Mutations in a nanobody designed against a periplasmic transporter subunit

The target is an ABC-type transporter periplasmic subunit, family 3, from Gemmatimonadaceae.

Target sequence: MDSKAFARALLACGALACSLPRDADGTLDRARHGTLRVGAFANPPWVIDTLGTLDGVEVRLVTDLARGLGARVTWIRKPEAELMEALHERELDLVVGGLTAAEPWAKQVAFTHPYHVDTVGVGVMPGAVTRTVVRQHVLAVAKGENAWLVHVERFLRARRPTIPAEMRSAGS

Starting nanobody, numbered sequentially along the chain: EVQLVESGGGLVQAGGSLGLSCSASGLTVSTTANGWYRQAPGKQREFVARISRSGFTVYADTVKGRFTISRDNAKNTVYLQMNSLKPEDTAVYYCSSSPDITYDYWGQGTLVTVSS

A model of the two together, with the target as the first chain:
């Protein structure tokens, strides 16, 4: 490669610096027309696991996400901590189960921006003042999968208007 | 063949400490994820602690700050140090080893009884 070709390649790389970052494992590219490995833990109404049959708001979101990618979903149903460990080790592409931004996993995995916000009442002690907690619901992906993270966030943003109705459906 | 053998269970007073060991043969603990689970009488088995292949640790909320999982690769052994024990920690404790998220090997269990 001569010096002018090298200089032009460097300029092209500089122009590409304005594009979305590439994923470390290329998760988005691997999922297109392939398999999406999704960890799910039961937490109604987000994930409902009835004798191995999955349903719920986040199960439907993943199914629609996978359809848009032309991907098959392989579901791994395990307790939350096991799934988050597997996600950190890059054995999964996505974890769902009604996760919130307050979860203690943010140092180990990447959360989407919140796609849904709700408020729940909390009673701490007998006779104590009842307080409310705002929950910011997120999905989780492996750290360093930034194009994948952005893809999931764009998908969730497009679905936000339908979430309240889906929550009412899952509740019935 | 793969074997996981727990040891170190016994009777301990509330507030006390106990260390469990899980000796592995037929697999290498440094290349698997390893965990501790427990089952109290009349309850389902529940997650306690897990250490990933890379050494990342996760704990159940009920034990966080009191229990510590660790691994000695030279001895092919996984440990659970249990401090500030409570009667609700009474259970049979099982060691697990997972070559990947889809498969677990299990030990036979060791009984821990915490008296009040």
């Amino acid at each position: 490669m001569d010096s002018k070709a090298f200089a032009r390649a460097l300029l092209a790389c500089g122009a590409l610096a304005c594009s979305l970052p590439r994923d470390a494992d290329g998760t988005l590219d691997r999922a297109r027309h392939g398999t999406l490995r999704v960890g799910a833990f039961a937490n109604p109404p987000w994930v409902i696991d009835t004798l191995g049959t999955l349903d719920g708001v986040e199960v439907r979101l993943v199914t629609d996400l996978a359809r848009g990618l032309g991907a098959r979903v392989t579901w791994i149903r395990k307790p939350e901590a096991e799934l988050m460990e597997a996600l950190h080790e890059r054995e999964l592409d996505l974890v769902v189960g009604g996760l919130t931004a307050a979860e203690p996993w943010a140092k180990q995995v990447a959360f989407t921006h919140p796609y849904h916000v709700d408020t729940v009442g909390v009673g701490v002690m007998p006779g104590a003042v009842t307080r409310t907690v705002v929950r910011q619901h997120v999905l989780a992906v492996a750290k360093g999968e930034n194009a994948w993270l952005v893809h999931v966030e764009r998908f969730l943003r497009a679905r936000r208007p339908t979430i309240p109705a889906e929550m009412r459906s899952a509740g019935s | 063949e793969v074997q996981l053998v727990e040891s170190g269970g016994g009777l301990v007073q509330a507030g006390g400490s106990l260390g469990l060991s899980c000796s592995a043969s037929g697999l290498t603990v440094s290349t698997t994820a390893n965990g501790w689970y427990r089952q109290a009488p009349g309850k389902q088995r529940e997650f306690v602690a897990r250490i990933s292949r890379s050494g990342f640790t996760v704990y159940a909320d009920t034990v966080k700050g009191r229990f510590t999982i660790s691994r000695d690769n030279a001895k092919n052994t996984v440990y659970l140090q249990m401090n500030s024990l409570k009667p609700e920690d009474t259970a049979v404790y099982y060691c697990s080893s997972s070559p990947d998220i889809t498969y677990d090997y299990w030990g036979q269990g060791t009984l821990v009884t915490v008296s009040s």

All structures and binding outcomes here are computed predictions, not laboratory measurements.

With p.Phe56Tyr/p.Asp100Lys in place, the binder is predicted to underperform the starting design, which remains the current lead. In CDR2, Phe56 rests against the target's Glu85, His88 and Gln108, while Asp100 in CDR3 only grazes the target's Glu91. The mutant cannot be placed reliably on the target, so the added hydroxyl and the reversed charge cannot be judged separately.

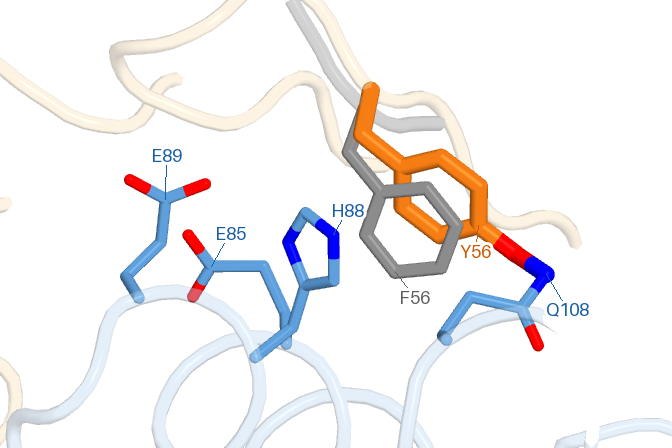
The p.Phe56Tyr site, with the old side chain gray, the new one orange, and target Glu85, His88, Glu89 and Gln108 blue. The close-ups each come from a single predicted structure, whose polar contacts are dashed; some don't hold up in repeat predictions, and the text doesn't count them.

As long as p.Ser54Gly is included, the binder is expected to trail the current lead. Ser54 in CDR2 hydrogen-bonds to Glu89 on a target helix. Glycine has no hydroxyl to offer and makes the loop more flexible, either of which could explain why no dependable binding mode emerges.

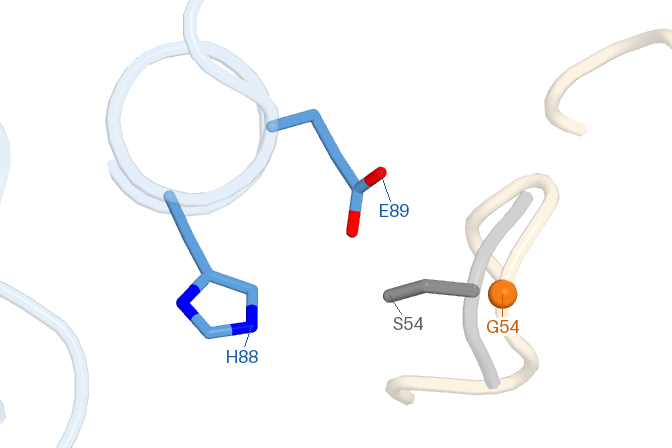
The p.Ser54Gly site beside target His88 and Glu89.

The p.Arg53Trp/p.Phe56Ala mutant is thought to be far less able to bind the target. Arg53 in CDR2 forms a salt bridge with the target's Glu91, which neutral tryptophan cannot replace, and alanine removes the ring that covers the target's Glu85 and His88. Both losses may contribute, though the mutant's position is uncertain.

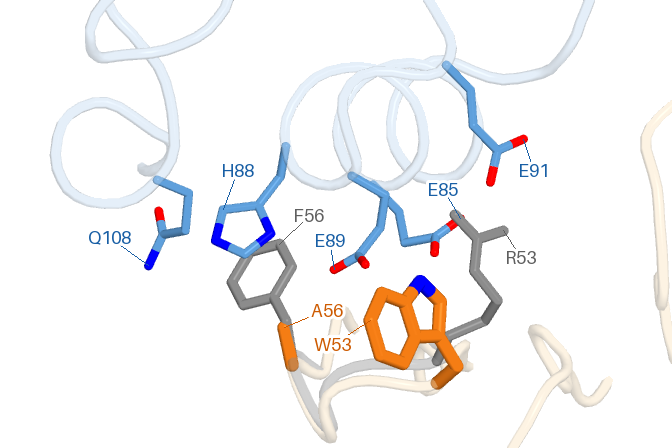
The p.Arg53Trp/p.Phe56Ala mutant laid onto the earlier pose, with target Glu85, His88, Glu91 and Gln108.

With p.Arg50Lys in place, the binder is predicted to outperform the current lead, and it takes over that role. Arg50 in CDR2 pairs with Glu82 and Glu85 on the target helix, whereas lysine keeps only the salt bridge to Glu82. The contacts alone do not explain the gain, although the slimmer amine may fit here more easily than a broad guanidinium group.

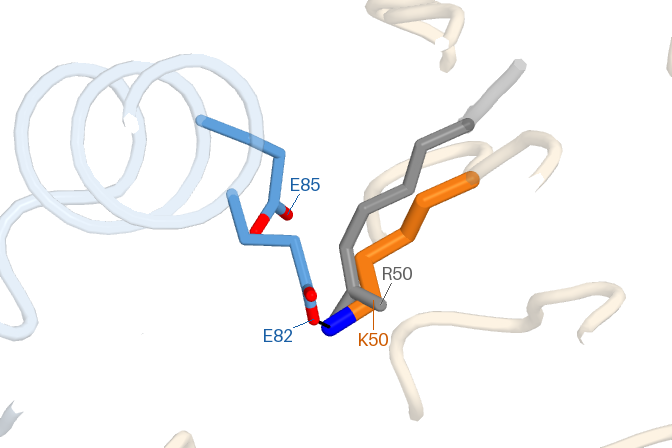
The p.Arg50Lys site with target Glu82 and Glu85.

As long as p.Phe56Trp/p.Tyr59Trp/p.Ile101Tyr is included, predicted binding falls far below that of the current lead. In that lead, Phe56 also reaches the target's Trp105, Tyr59 in CDR2 brushes the target's Ala81, and Ile101 in CDR3 nestles against the target's Ile76, Lys78 and Ala86. Enlarging all these side chains may crowd the interface, but without a trustworthy pose no one mutation can be blamed.

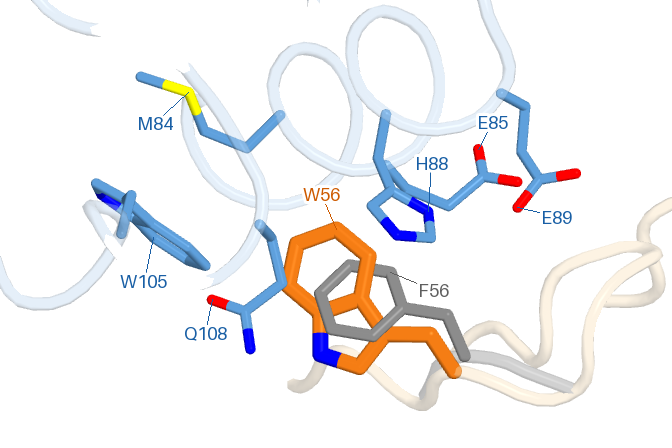
The p.Phe56Trp site with target Met84, Glu85, His88, Trp105 and Gln108.

The p.Ser52Asp mutant is thought to be much less able to bind. Ser52 in CDR2 sits against the target's Glu85 and Glu89 and hydrogen-bonds to the latter. No convincing complex is found with aspartate, which probably suffers both from losing the donor hydroxyl and from bringing a negative charge close to these glutamates.

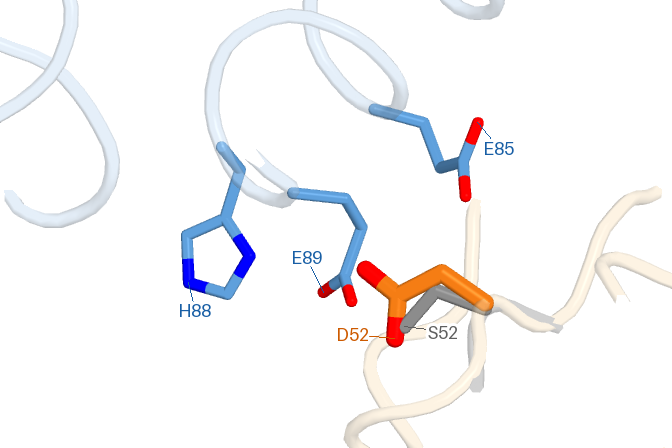
The p.Ser52Asp mutant laid onto the earlier pose, with target Glu85, His88 and Glu89.

With p.Ser52Lys/p.Ser54Asn/p.Tyr59Ala in place, the binder is predicted to underperform the current lead by a wide margin. Both serines that hydrogen-bond to the target's Glu89 are replaced, along with the ring at position 59, and the binding mode becomes uncertain. Lysine should suit an acidic surface by charge, so the space at position 52 may be too tight, though the accompanying mutations could also be responsible.

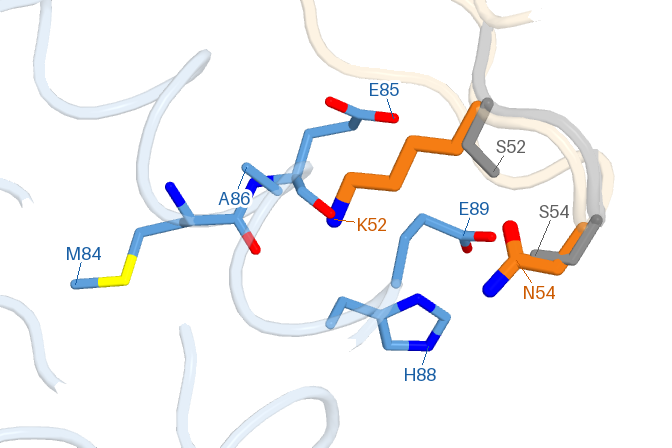
The p.Ser52Lys and p.Ser54Asn sites laid onto the earlier pose, with target Glu85, His88 and Glu89.

As long as p.Asp104Trp is included, the binder is expected to lag far behind the current lead. Asp104 in CDR3 forms a salt bridge with the target's Lys78 in the starting design but makes only marginal contact in the current lead. That hardly explains so large a loss, and the mutant has no reliable pose. The charge may still help at a distance, or the bulky indole may disturb CDR3.

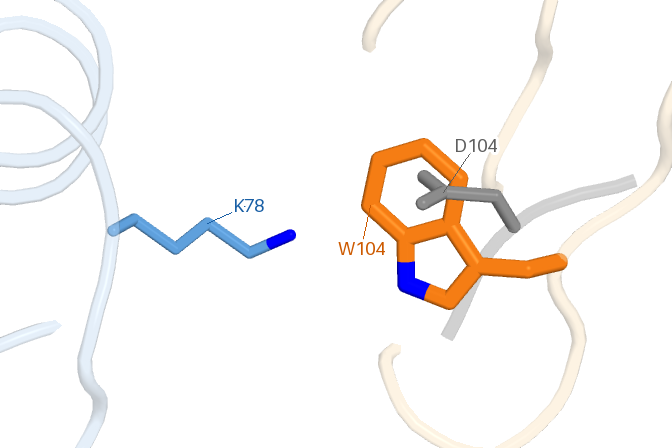
The p.Asp104Trp mutant laid onto the earlier pose, with target Lys78.

The p.Ser52Asp/p.Arg53Ser mutant is thought to bind far less well than the current lead. It again puts aspartate beside the target's Glu85 and Glu89, and also removes the charge that pairs with the target's Glu91. Its placement is unresolved, and since p.Ser52Asp alone is very costly, little is learned about position 53.

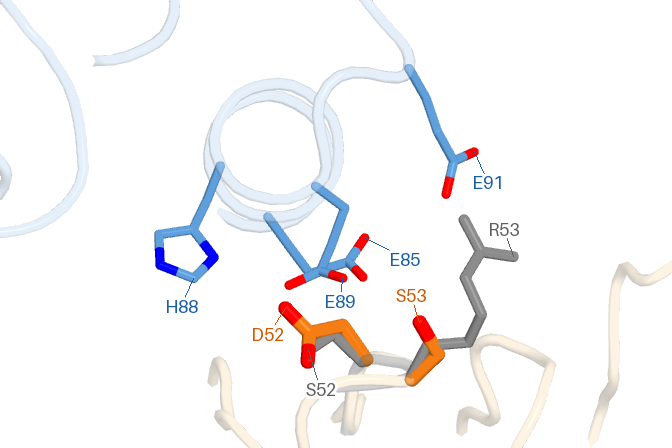
The p.Ser52Asp/p.Arg53Ser mutant laid onto the earlier pose, with target Glu85, Glu89 and Glu91.

With p.Lys50Arg/p.Ser52His in place, modelled binding is far poorer than that of the current lead. The lysine paired with the target's Glu82 reverts to the less favored arginine, and an imidazole ring replaces the small hydroxyl group facing the target's Glu89. The added bulk may be hard to accommodate, but the model offers no firm arrangement to confirm this.

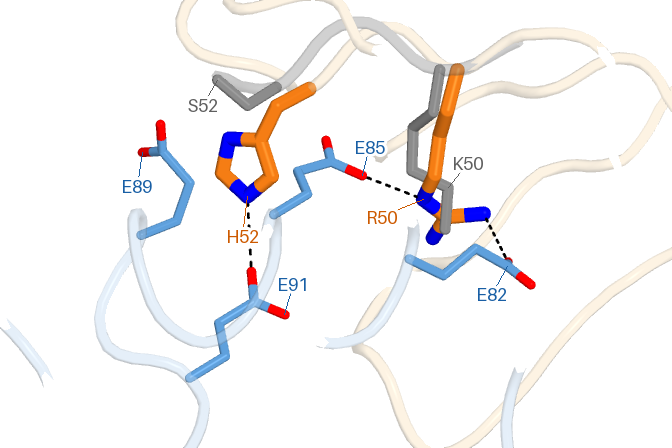
The p.Lys50Arg and p.Ser52His sites with target Glu82, Glu85, Glu89 and Glu91.

As long as p.Ser52Thr/p.Ser54Tyr/p.Tyr59Leu is included, the binder is predicted to fall well short of the current lead. Threonine and tyrosine keep hydroxyls, but add a branch and a ring where the serines meet the target's Glu89, while leucine alters a marginal contact with the target's Ala81. The mutant does not dock convincingly, suggesting that size and geometry matter as well as hydrogen-bonding ability.

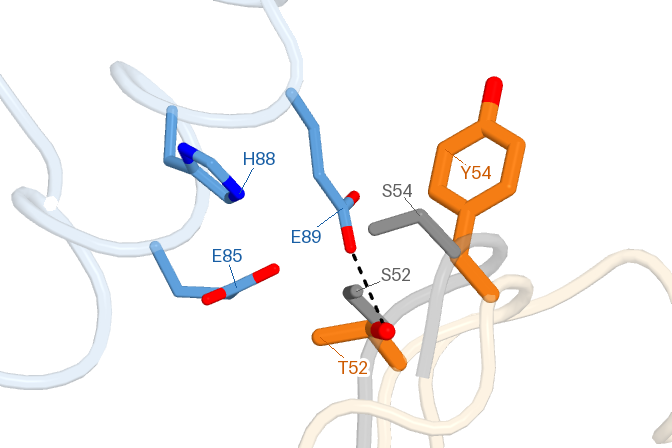
The p.Ser52Thr and p.Ser54Tyr sites with target Glu85, His88 and Glu89.

The p.Ser54Phe/p.Phe56Pro/p.Ile101Val mutant is thought to be far less able to bind. It loses the Ser54 hydroxyl directed at the target's Glu89, trades the ring over the target's His88 for a backbone-constraining proline, and shortens the side chain against the target's Ile76 and Ala86. With no credible complex to inspect, any of these could account for the loss.

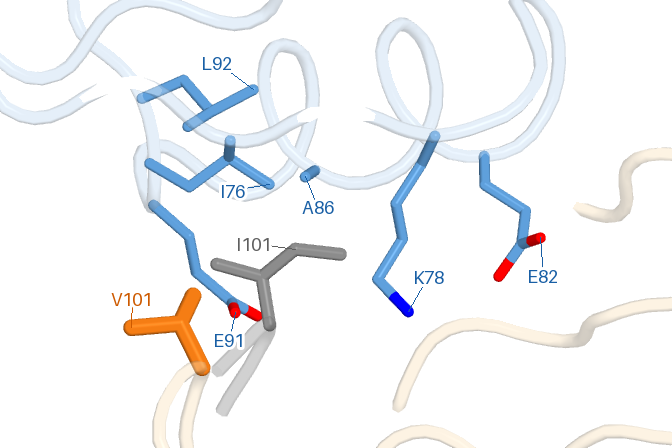
The p.Ile101Val site laid onto the earlier pose, with target Ile76, Lys78, Ala86 and Leu92.

With p.Phe56Leu/p.Tyr59Phe/p.Thr102Phe in place, the binder is predicted to outperform the current lead and replaces it. Leu56 retains the target's Glu85, His88 and Gln108 but loses Trp105, and Phe59 still only skims the target's Ala81. In CDR3, Thr102 has no stable contact, whereas Phe102 lies against Arg37, Thr74 and Ile76 on the target's strands and against its Leu92. The binder's Ile101 now reaches that leucine too. This new hydrophobic packing is the likeliest source of the gain, although it is not tested alone, and it comes with the binder's Asp100 close to the like-charged Glu91 of the target.

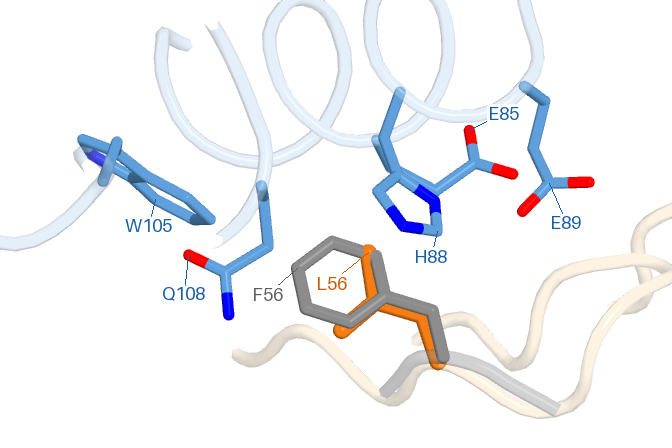
The p.Phe56Leu site with target Glu85, His88, Trp105 and Gln108.

As long as p.Lys50Val/p.Arg53Lys/p.Asp100Glu is included, the binder is expected to underperform the current lead severely. Val50 cannot form a salt bridge and scarcely reaches the target's Glu82, which also loses its contacts with framework residues Tyr37 and Phe47. Lys53 keeps the bridge to the target's Glu91, a residue that Glu100 only brushes. The binder appears to shift, with its Ala33 meeting the target's Glu82 and its residues 52 to 54 hydrogen-bonding to the target's Glu85. Loss of the charge at position 50 is a plausible, though unisolated, cause.

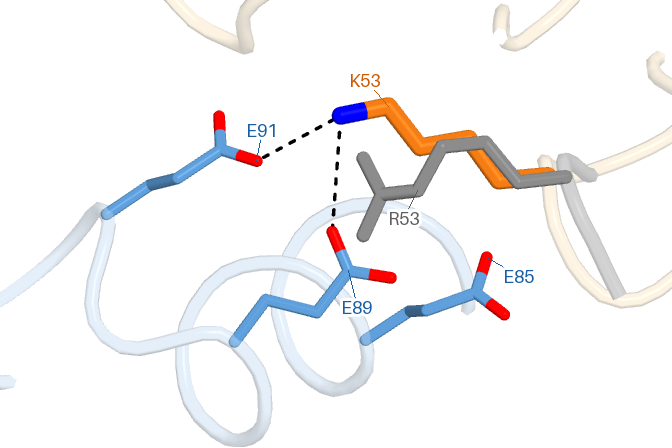
The p.Arg53Lys site, with the old binder laid onto the new pose, beside target Glu85, Glu89 and Glu91.

The p.Arg53Lys/p.Leu56Trp mutant is thought to be better able to bind, and becomes the current lead. Lys53 preserves the salt bridge to the target's Glu91 but gives up arginine's hydrogen bond to the target's Glu89 backbone. Trp56 keeps the leucine's partners and extends to the target's Met84 and Trp105, while the binder's Val58 loses touch with Trp105. The broader indole surface probably supplies the gain. If so, the earlier loss with Trp56 may reflect the mutations that accompanied it or the different background.

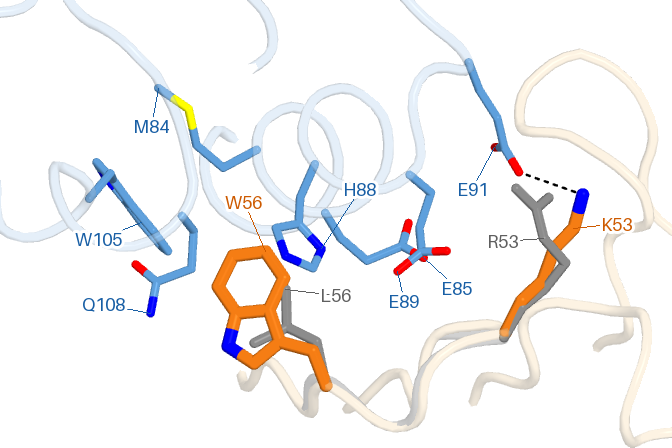
The p.Arg53Lys and p.Leu56Trp sites with target Met84, Glu85, His88, Glu91 and Trp105.

With p.Lys50Arg in place, the binder is predicted to underperform the current lead markedly. Lys50 lies along the target's Glu82 and Glu85, pairing with Glu82. Arginine adds a salt bridge to Glu85 but no longer packs against it, and the binder's Phe47 gains contact with the target's Pro79. These contacts do not account for the size of the loss, but the preference for lysine now holds in both backgrounds where it is isolated.

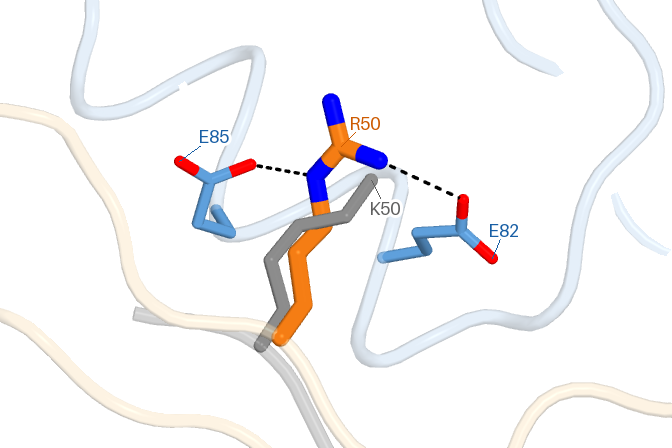
The p.Lys50Arg site with target Glu82 and Glu85.

The best design overall carries p.Arg50Lys/p.Arg53Lys/p.Phe56Trp/p.Tyr59Phe/p.Thr102Phe. It is predicted to bind far better than the starting nanobody, with moderate confidence in the modelled interface.

Final sequence: EVQLVESGGGLVQAGGSLGLSCSASGLTVSTTANGWYRQAPGKQREFVAKISKSGWTVFADTVKGRFTISRDNAKNTVYLQMNSLKPEDTAVYYCSSSPDIFYDYWGQGTLVTVSS

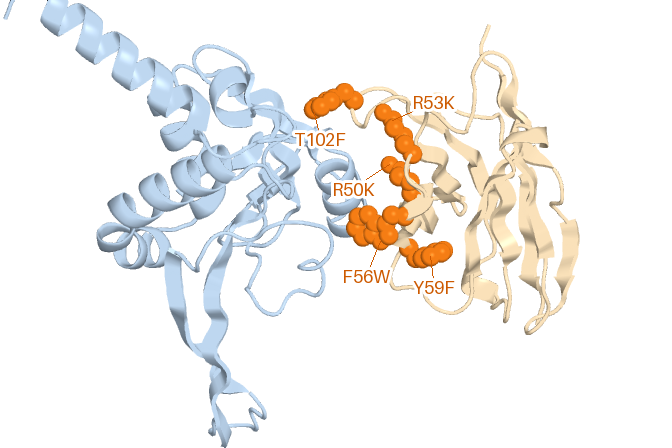
The final complex, with the target pale blue, the binder pale orange, and side chains that differ from the start as orange spheres.

The predictions favor a binder that meets the target's acidic helix and adjoining loop with well-fitted polar groups. The target's Glu82 is best served by Lys50, supported by framework Tyr37 and Phe47. Its Glu89 takes hydrogen bonds from the small Ser52 and Ser54, and its Glu91 pairs with a positive side chain at position 53. The binder's Asp104 is worth keeping opposite the target's Lys78.

On either side of these polar contacts, the predictions favor hydrophobic coverage, though the evidence comes from combined mutations. Trp56 spans the target's Met84, His88 and Trp105, while Ile101 and Phe102 cover the patch around the target's Ile76 and Leu92. The models disfavor arginine at binder position 50 despite its extra salt bridge, aspartate at 52, glycine at 54 and tryptophan at 104. Valine at 50 and larger residues at 52 or 54 also look best avoided, although each is tested only alongside other mutations.